The target is an ArsR family transcriptional regulator from Peptococcus: MDKGQPAAGKGWDHLPGDQDLAALTTLFKVLGDPTRVRILWTLAQGQCCVVHIAEALGMSQSAISHQLRVLKGARLVKSTRDGRNRVYALDDDHVAQIFRQGLAHIMER

The starting binder is an antibody Fv: VH: QVQLVQSGAEVKKPGASVKVSCKASGYTSTGNWISWVRQAPGQGLEWMGVIGPGSSPRYAQKLQGRVTMTTDTSTSTAYMELRSLRSDDTAVYYCARGYDYGADVWGQGTTVTVSS VL: DIQMTQSPSSLSASVGDRVTITCRASEDIDDFLSWYQQKPGKAPKLLIYAADSLETGVPSRFSGSGSGTDFTLTISSLQPEDFATYYCQQVNFRRTFGQGTKLEIK

Structure prediction before any mutation:
């Protein structure tokens, strides 16, 4: 078992092209906001609608809806219609993995 | 089909408390939020607060400190308790189910009369 | 709390008339605005949500428009059953109601 070294992979073997580097940079910029982190944490517990997030965080629905549009544009969340509500979830498991790895890193003793 | 059935009318004296129940049938508790709305005689609608699954309730600022909203998921029942009653608390009290944008199902209303 | 001001407070109209009721929010509420109809002795009934979306089962003569701070409910051809009190409600934060507009038969 190879410990402490990154596994060989496309991302570490090659410098990503300019388009991919820009996309990666944008992803981290979007993640660098406390409110957006709290929204993603809420969605990590399960999918939910705007009102649930707004009430959980003590914020207006318009403020949460704006942040969700930013997150969706960065492909961190996805949405589906459920009647008059829009239900949000993390876009895929990679998003959850980013938070698990980041949290694990900052909590190391 | 969702229905909300509220407890019966109450007559109270100033300084007392009242607790109104709202029993839901035909829906799951997930994703559904219960608002409480009151209407004094001849007056408009006044939003009192909201409570959702797994969340702390949120109250109208003017009622903060006098109102408590709770749920019992085992009986699908929401409760609203209003303390330190005053004569201007005389109203019909409604529970309503809502989502992001509005309340599509309403209880029948509970008349609470506060008189000395 | 976000204050909602309706205009007019009361309105007299005839069957067949076009009726317009307005609602103004004290701050930007995006499209988080709903309209309700209430008849005497009855609970309110949702008509319009998200400023302009018609609730299931509501006749198409009802329509809503607006965003931000200024909103309008329109009844295109008034019917006898439309005489009621109408309320707007902001659902952005703490869900306050307008004071209501009573629509009466002329």

The site includes the target's helical Val50, Val51, His52 and Glu55, a polar stretch from Ser60 to His66, and Arg84 and Asn85, where a loop meets a strand. Binder residues are marked HC (heavy chain) or LC (light chain) and numbered sequentially along each chain; unmarked residues are the target's. All structures and binding effects here come from calculation, not experiment.

## Candidate 1

LC Phe32 rests against Gln61, Ser62 and Ser65. What does proline in its place do?

Predicted binding is far weaker, and no reliable pose emerges. Proline probably sacrifices a broad contact surface and may distort the loop.

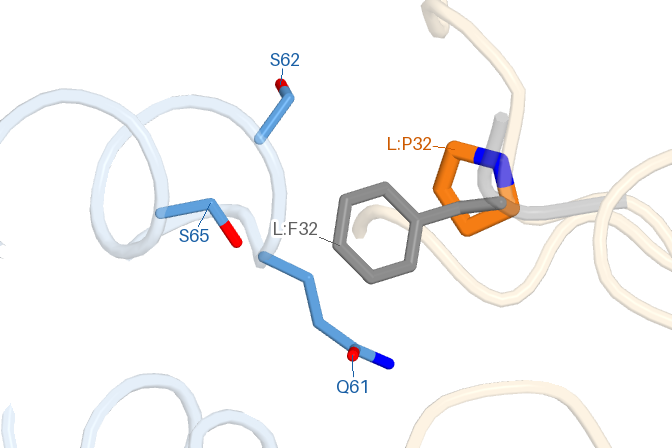
Proline (orange) in place of LC Phe32 (gray), with the target's Gln61, Ser62 and Ser65 (blue). Each close-up shows one of several predicted models, with close polar atoms joined by dashes; only those that persist from model to model count as bonds in the text.

## Candidate 2

Framework residue LC Tyr49 lies against Arg84. How does isoleucine fare in its place?

It underperforms in silico, leaving the pose uncertain. A flat ring likely suits arginine's planar charged group better than a branched chain does.

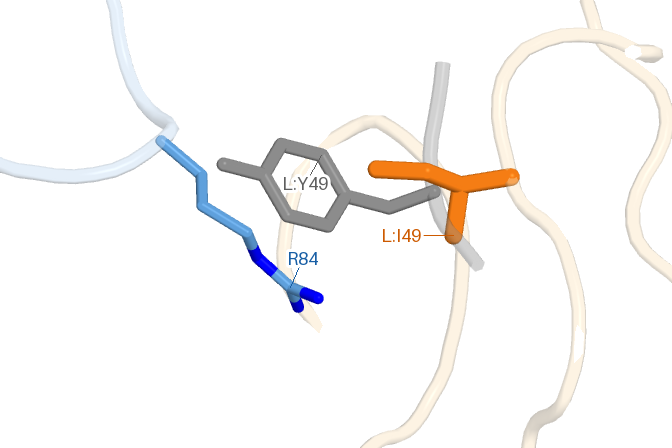
Isoleucine in place of LC Tyr49, with Arg84.

## Candidate 3

HC Asp100 touches Cys49 and hydrogen-bonds to the backbone of Val50 and Val51, while its own backbone bonds to Gln61 and Asn85. What if leucine takes its place?

The swap is predicted to be severely damaging. No dependable structure results, but leucine's side chain cannot accept hydrogen bonds, a likely cause.

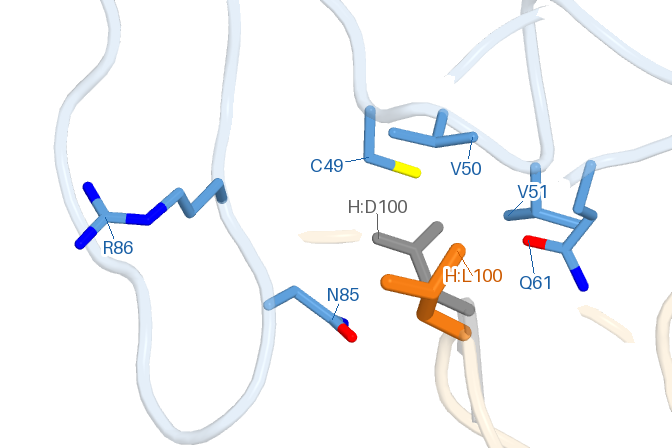
Leucine in place of HC Asp100, with Cys49, Val50, Val51, Gln61 and Asn85.

## Candidate 4

What about alanine in place of LC Phe32, the ring covering Gln61, Ser62 and Ser65?

This candidate underperforms badly in silico and has no settled pose. Alanine lacks proline's backbone constraints, so the missing ring is the simplest explanation for both results.

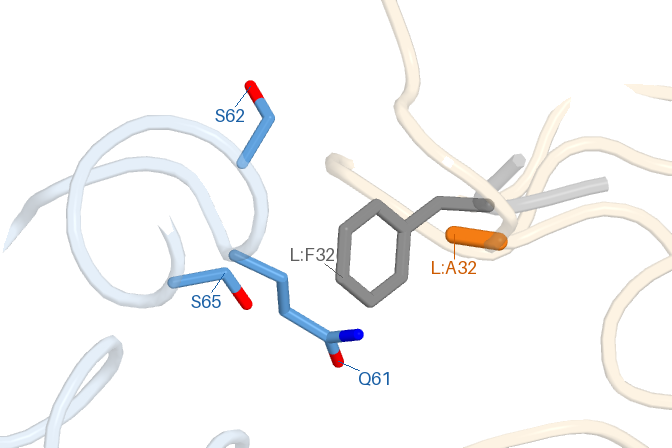
Alanine in place of LC Phe32, with Gln61, Ser62 and Ser65.

## Candidate 5

LC Arg95 only grazes Val51 and Gln61. What follows from methionine in its place?

The swap is predicted to impair binding, and the pose becomes doubtful. Arginine's faint contacts do not explain the loss.

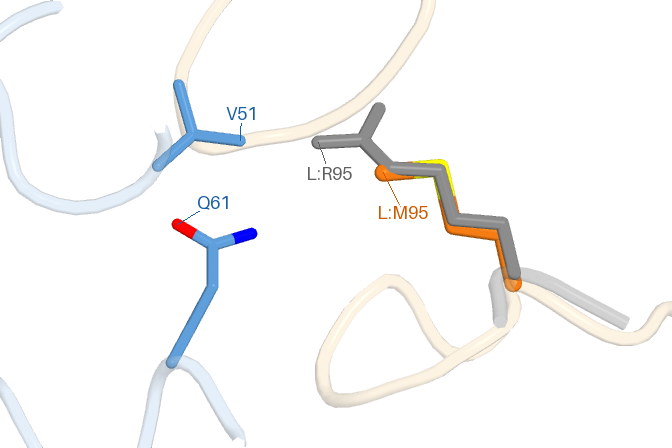
Methionine in place of LC Arg95, with Val51 and Gln61.

## Candidate 6

HC Val50 just reaches Glu55. How does methionine in its place compare?

It outperforms valine in silico and joins the baseline. Methionine brushes Val51 and Glu55, while HC Asp100 stops packing against Val51. The longer chain may fill space better, though such light contacts leave the reason unclear.

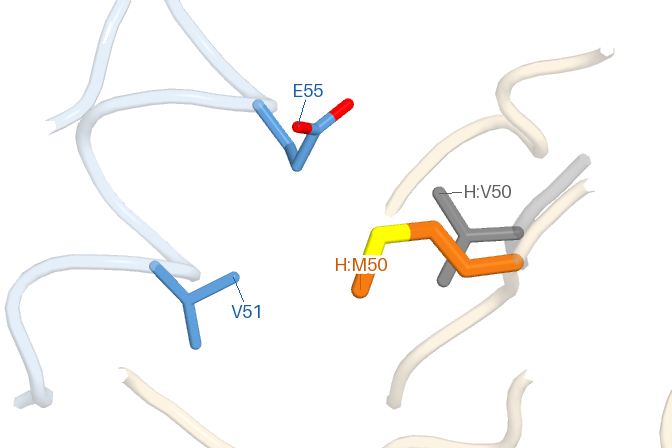
Methionine in place of HC Val50, with the target's Val51 and Glu55.

## Candidate 7

LC Glu55 forms a salt bridge with Arg84. What does tryptophan in its place bring?

Predicted binding is weaker. Tryptophan lies against Arg84, but the positive HC Arg97 now sits near that arginine too. Gln61 trades a hydrogen bond with LC Val91 for one with LC Arg95. Packing apparently cannot replace the lost negative charge.

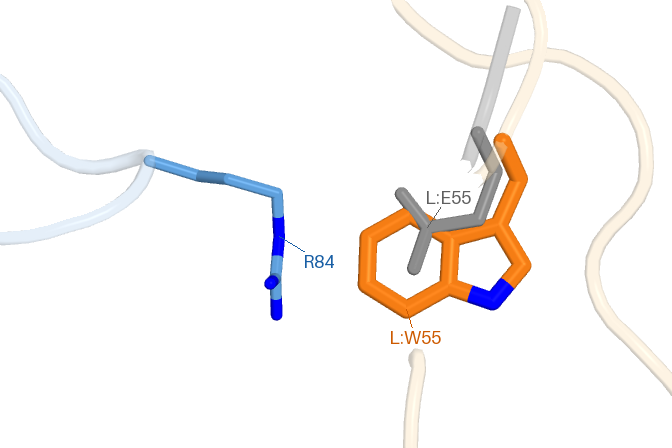
Tryptophan in place of LC Glu55, with Arg84.

## Candidate 8

HC Ser55 makes glancing contact with His52. What happens with histidine in its place?

The swap is predicted to be tolerated, without clear gain, so the baseline stands. Histidine hydrogen-bonds to His52 and packs against His52, Glu55 and Ala56. Stripping water from its polar ring may cost what those contacts earn.

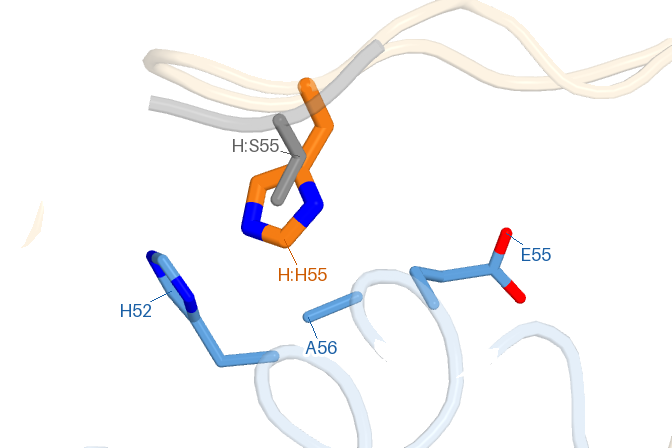
Histidine in place of HC Ser55, with His52, Glu55 and Ala56.

## Candidate 9

HC Asp100 now touches Val50 and Asn85, and its side chain bonds to Val51's backbone. How does methionine do in its place?

It is predicted to be harmful. Methionine keeps the Val50 contact and the position's backbone bonds to Gln61 and Asn85, but loses the bond to Val51. As with leucine, the missing carboxylate seems responsible.

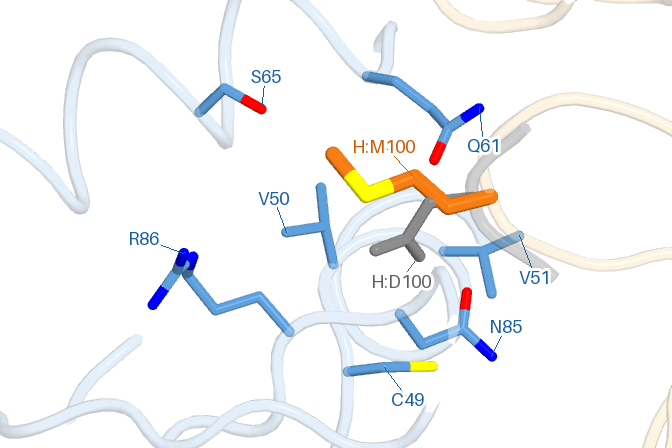
Methionine in place of HC Asp100, with Val50, Val51, Gln61 and Asn85.

## Candidate 10

With HC Met50 in the baseline, what comes of isoleucine in place of LC Tyr49, which flanks Arg84?

Predicted binding is again weaker. Isoleucine scarcely reaches Arg84, and a new contact between HC Tyr99 and that arginine apparently cannot compensate.

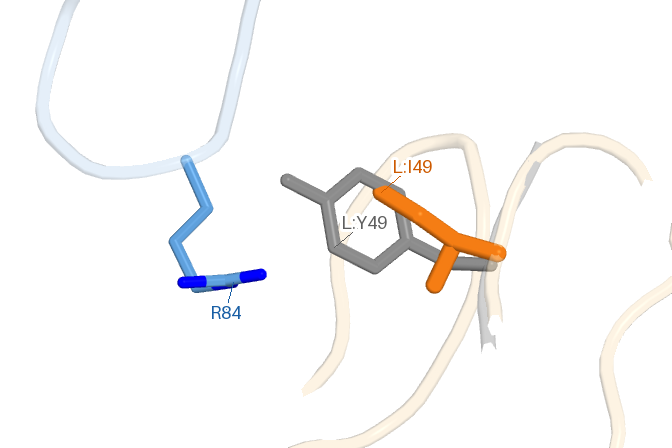
Isoleucine in place of LC Tyr49, with Arg84.

## Candidate 11

HC Thr30 lightly brushes Asp82. What is the effect of tryptophan in its place?

Predicted binding is about the same, and threonine stays. The ring settles against Cys48, a contact perhaps too peripheral to matter.

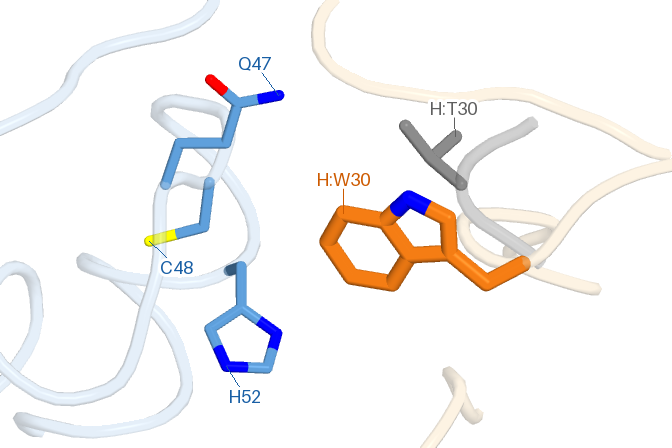
Tryptophan in place of HC Thr30, with Gln47, Cys48 and His52, the old binder overlaid on the new pose.

## Candidate 12

How does the design respond to leucine in place of HC Pro53, which skims His52?

It underperforms in silico. Leucine finds no lasting target contact, and HC Arg97 comes close to the like-charged Arg84. Proline may serve mainly to shape its loop.

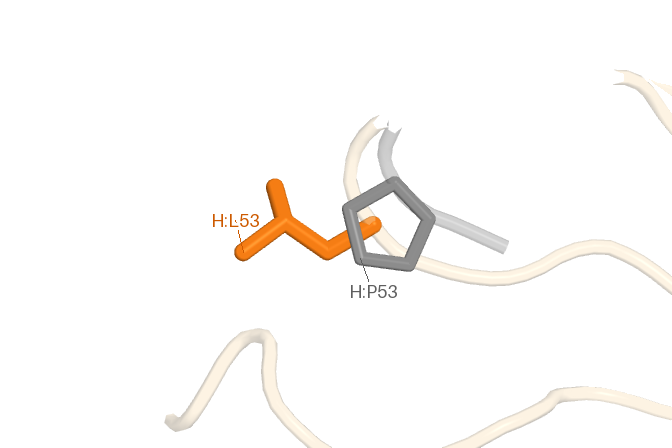
Leucine in place of HC Pro53, with no target residue near enough to draw.

## Candidate 13

What does isoleucine do in place of HC Ser55, which hardly meets His52?

The swap is predicted to be advantageous and enters the baseline. Isoleucine nestles against His52, Glu55 and Ala56. Histidine reaches the same residues without benefit, suggesting that a nonpolar side chain covers this patch at lower cost.

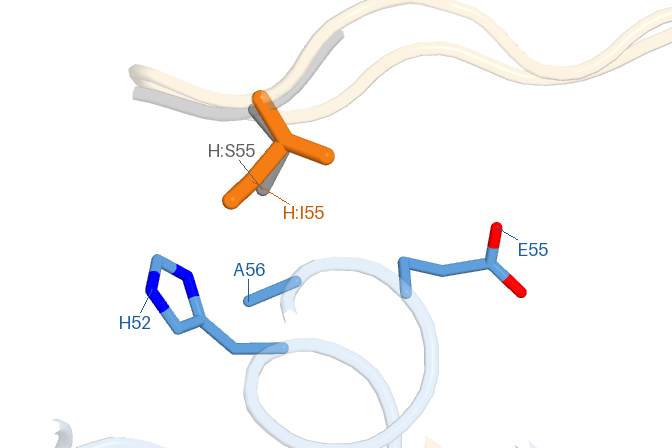
Isoleucine in place of HC Ser55, with His52, Glu55 and Ala56.

## Candidate 14

HC Tyr99 leans on Asn85. What if aspartate takes its place?

The swap is predicted to be harmless but no better, and is not kept. Aspartate still touches Asn85 and adds a hydrogen bond to it, which may offset losing the ring.

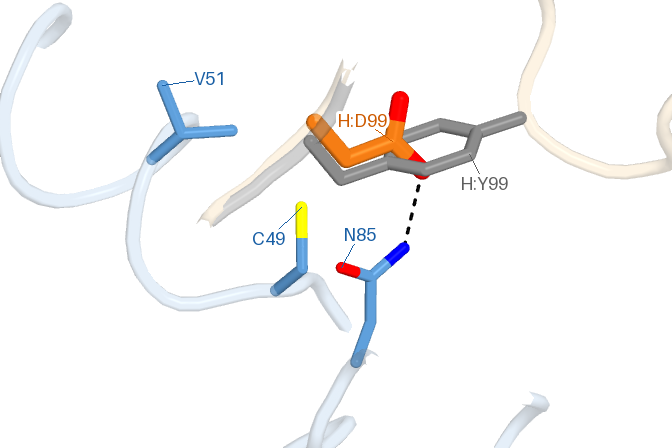
Aspartate in place of HC Tyr99, with Cys49, Val51 and Asn85.

## Candidate 15

LC Asn92 hydrogen-bonds to the backbone of Gln61 and Ser62 and to Ser62's side chain. How does tyrosine fare in its place?

Predicted binding is much weaker, with no trustworthy pose. Tyrosine is probably too bulky here and cannot reproduce the short amide's bonding geometry.

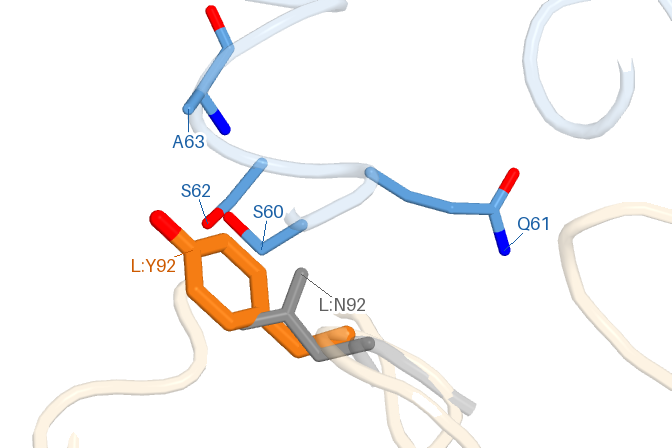
Tyrosine in place of LC Asn92, overlaid on the earlier design's pose, with Ser60, Gln61, Ser62 and Ala63.

## Candidate 16

HC Asp104 packs against Arg84 and forms a salt bridge with it. What results from glutamine in its place?

The swap is predicted to be damaging. Packing survives, but the salt bridge disappears, as does LC Val91's bond to Gln61. Charge again appears to matter beside Arg84.

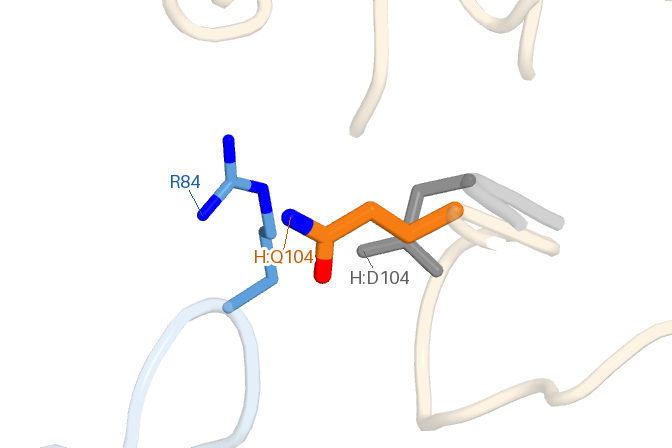
Glutamine in place of HC Asp104, with Arg84.

## Candidate 17

HC Trp33 spans Val51, His52 and Glu55. What about asparagine in its place?

It is predicted to impair binding sharply. Asparagine only grazes Val51, HC Asp100 loses its bond to Val50, and LC Phe32 leaves Ser65. The large ring likely both covers the helix and steadies the wider interface.

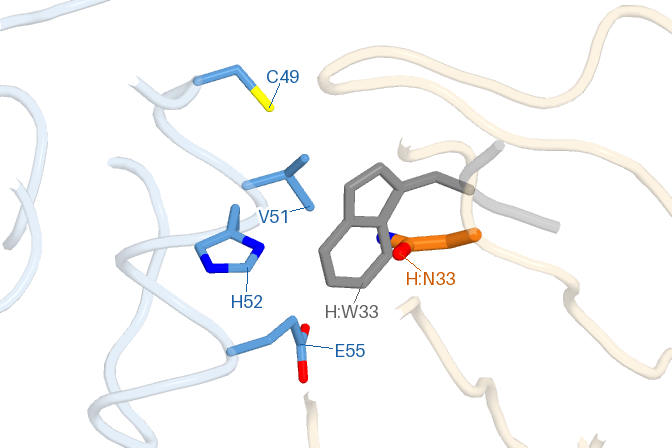
Asparagine in place of HC Trp33, with Cys49, Val51, His52 and Glu55.

## Candidate 18

What happens with tryptophan in place of LC Phe32, which lies across Gln61, Ser62 and Ser65?

Predicted binding is stronger, and the swap is kept. Tryptophan covers Gln61 and Ser62 and reaches Val50 instead of Ser65. LC Asp30 gains hydrogen bonds to Ser62 and His66, and LC Arg95 to Gln61, while LC Asn92 loses its bond to Ser62's side chain. Together with proline and alanine, this suggests that the position rewards aromatic surface.

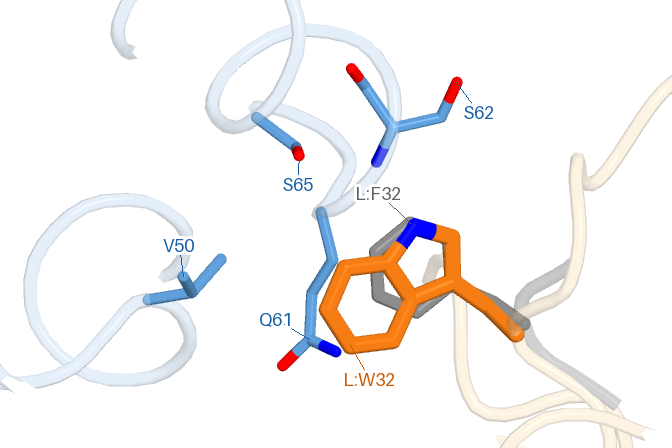
Tryptophan in place of LC Phe32, with Val50, Gln61, Ser62 and Ser65.

## What the target wants

The best design carries HC Met50, HC Ile55 and LC Trp32, and far outperforms the start in silico: VH: QVQLVQSGAEVKKPGASVKVSCKASGYTSTGNWISWVRQAPGQGLEWMGMIGPGISPRYAQKLQGRVTMTTDTSTSTAYMELRSLRSDDTAVYYCARGYDYGADVWGQGTTVTVSS VL: DIQMTQSPSSLSASVGDRVTITCRASEDIDDWLSWYQQKPGKAPKLLIYAADSLETGVPSRFSGSGSGTDFTLTISSLQPEDFATYYCQQVNFRRTFGQGTKLEIK

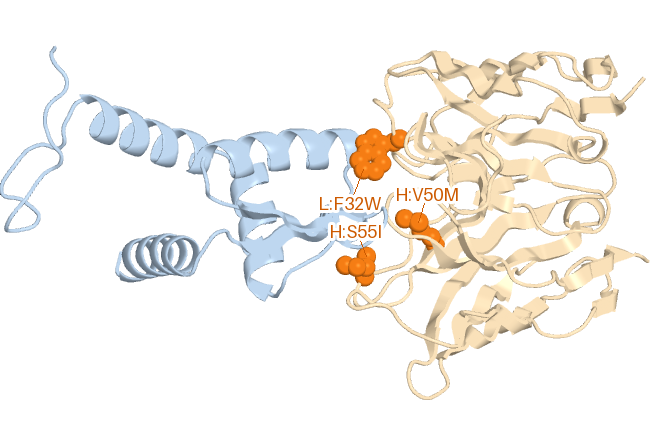
The final complex, with the target pale blue, the binder pale orange and the changed side chains as orange spheres.

The predictions favor large aromatic rings at two positions: HC Trp33 over Val51, His52 and Glu55, and LC Trp32 over Val50, Gln61 and Ser62. They favor short polar side chains where the target offers its backbone, with HC Asp100 at Val50 and Val51, and LC Asn92 at Gln61 and Ser62. Around Arg84, they prefer both acids, HC Asp104 and LC Glu55, alongside the ring of LC Tyr49. Near the target's Glu55, the nonpolar HC Met50 and HC Ile55 each improve predicted binding.

They argue against shrinking those rings, replacing the backbone-binding residues with bulkier hydrophobic ones, or removing negative charge near Arg84. They also favor keeping HC Pro53 and LC Arg95, despite their faint initial contacts. HC Thr30 and HC Tyr99 each tolerate the swap tried, but their replacements show that a new contact alone need not strengthen predicted binding.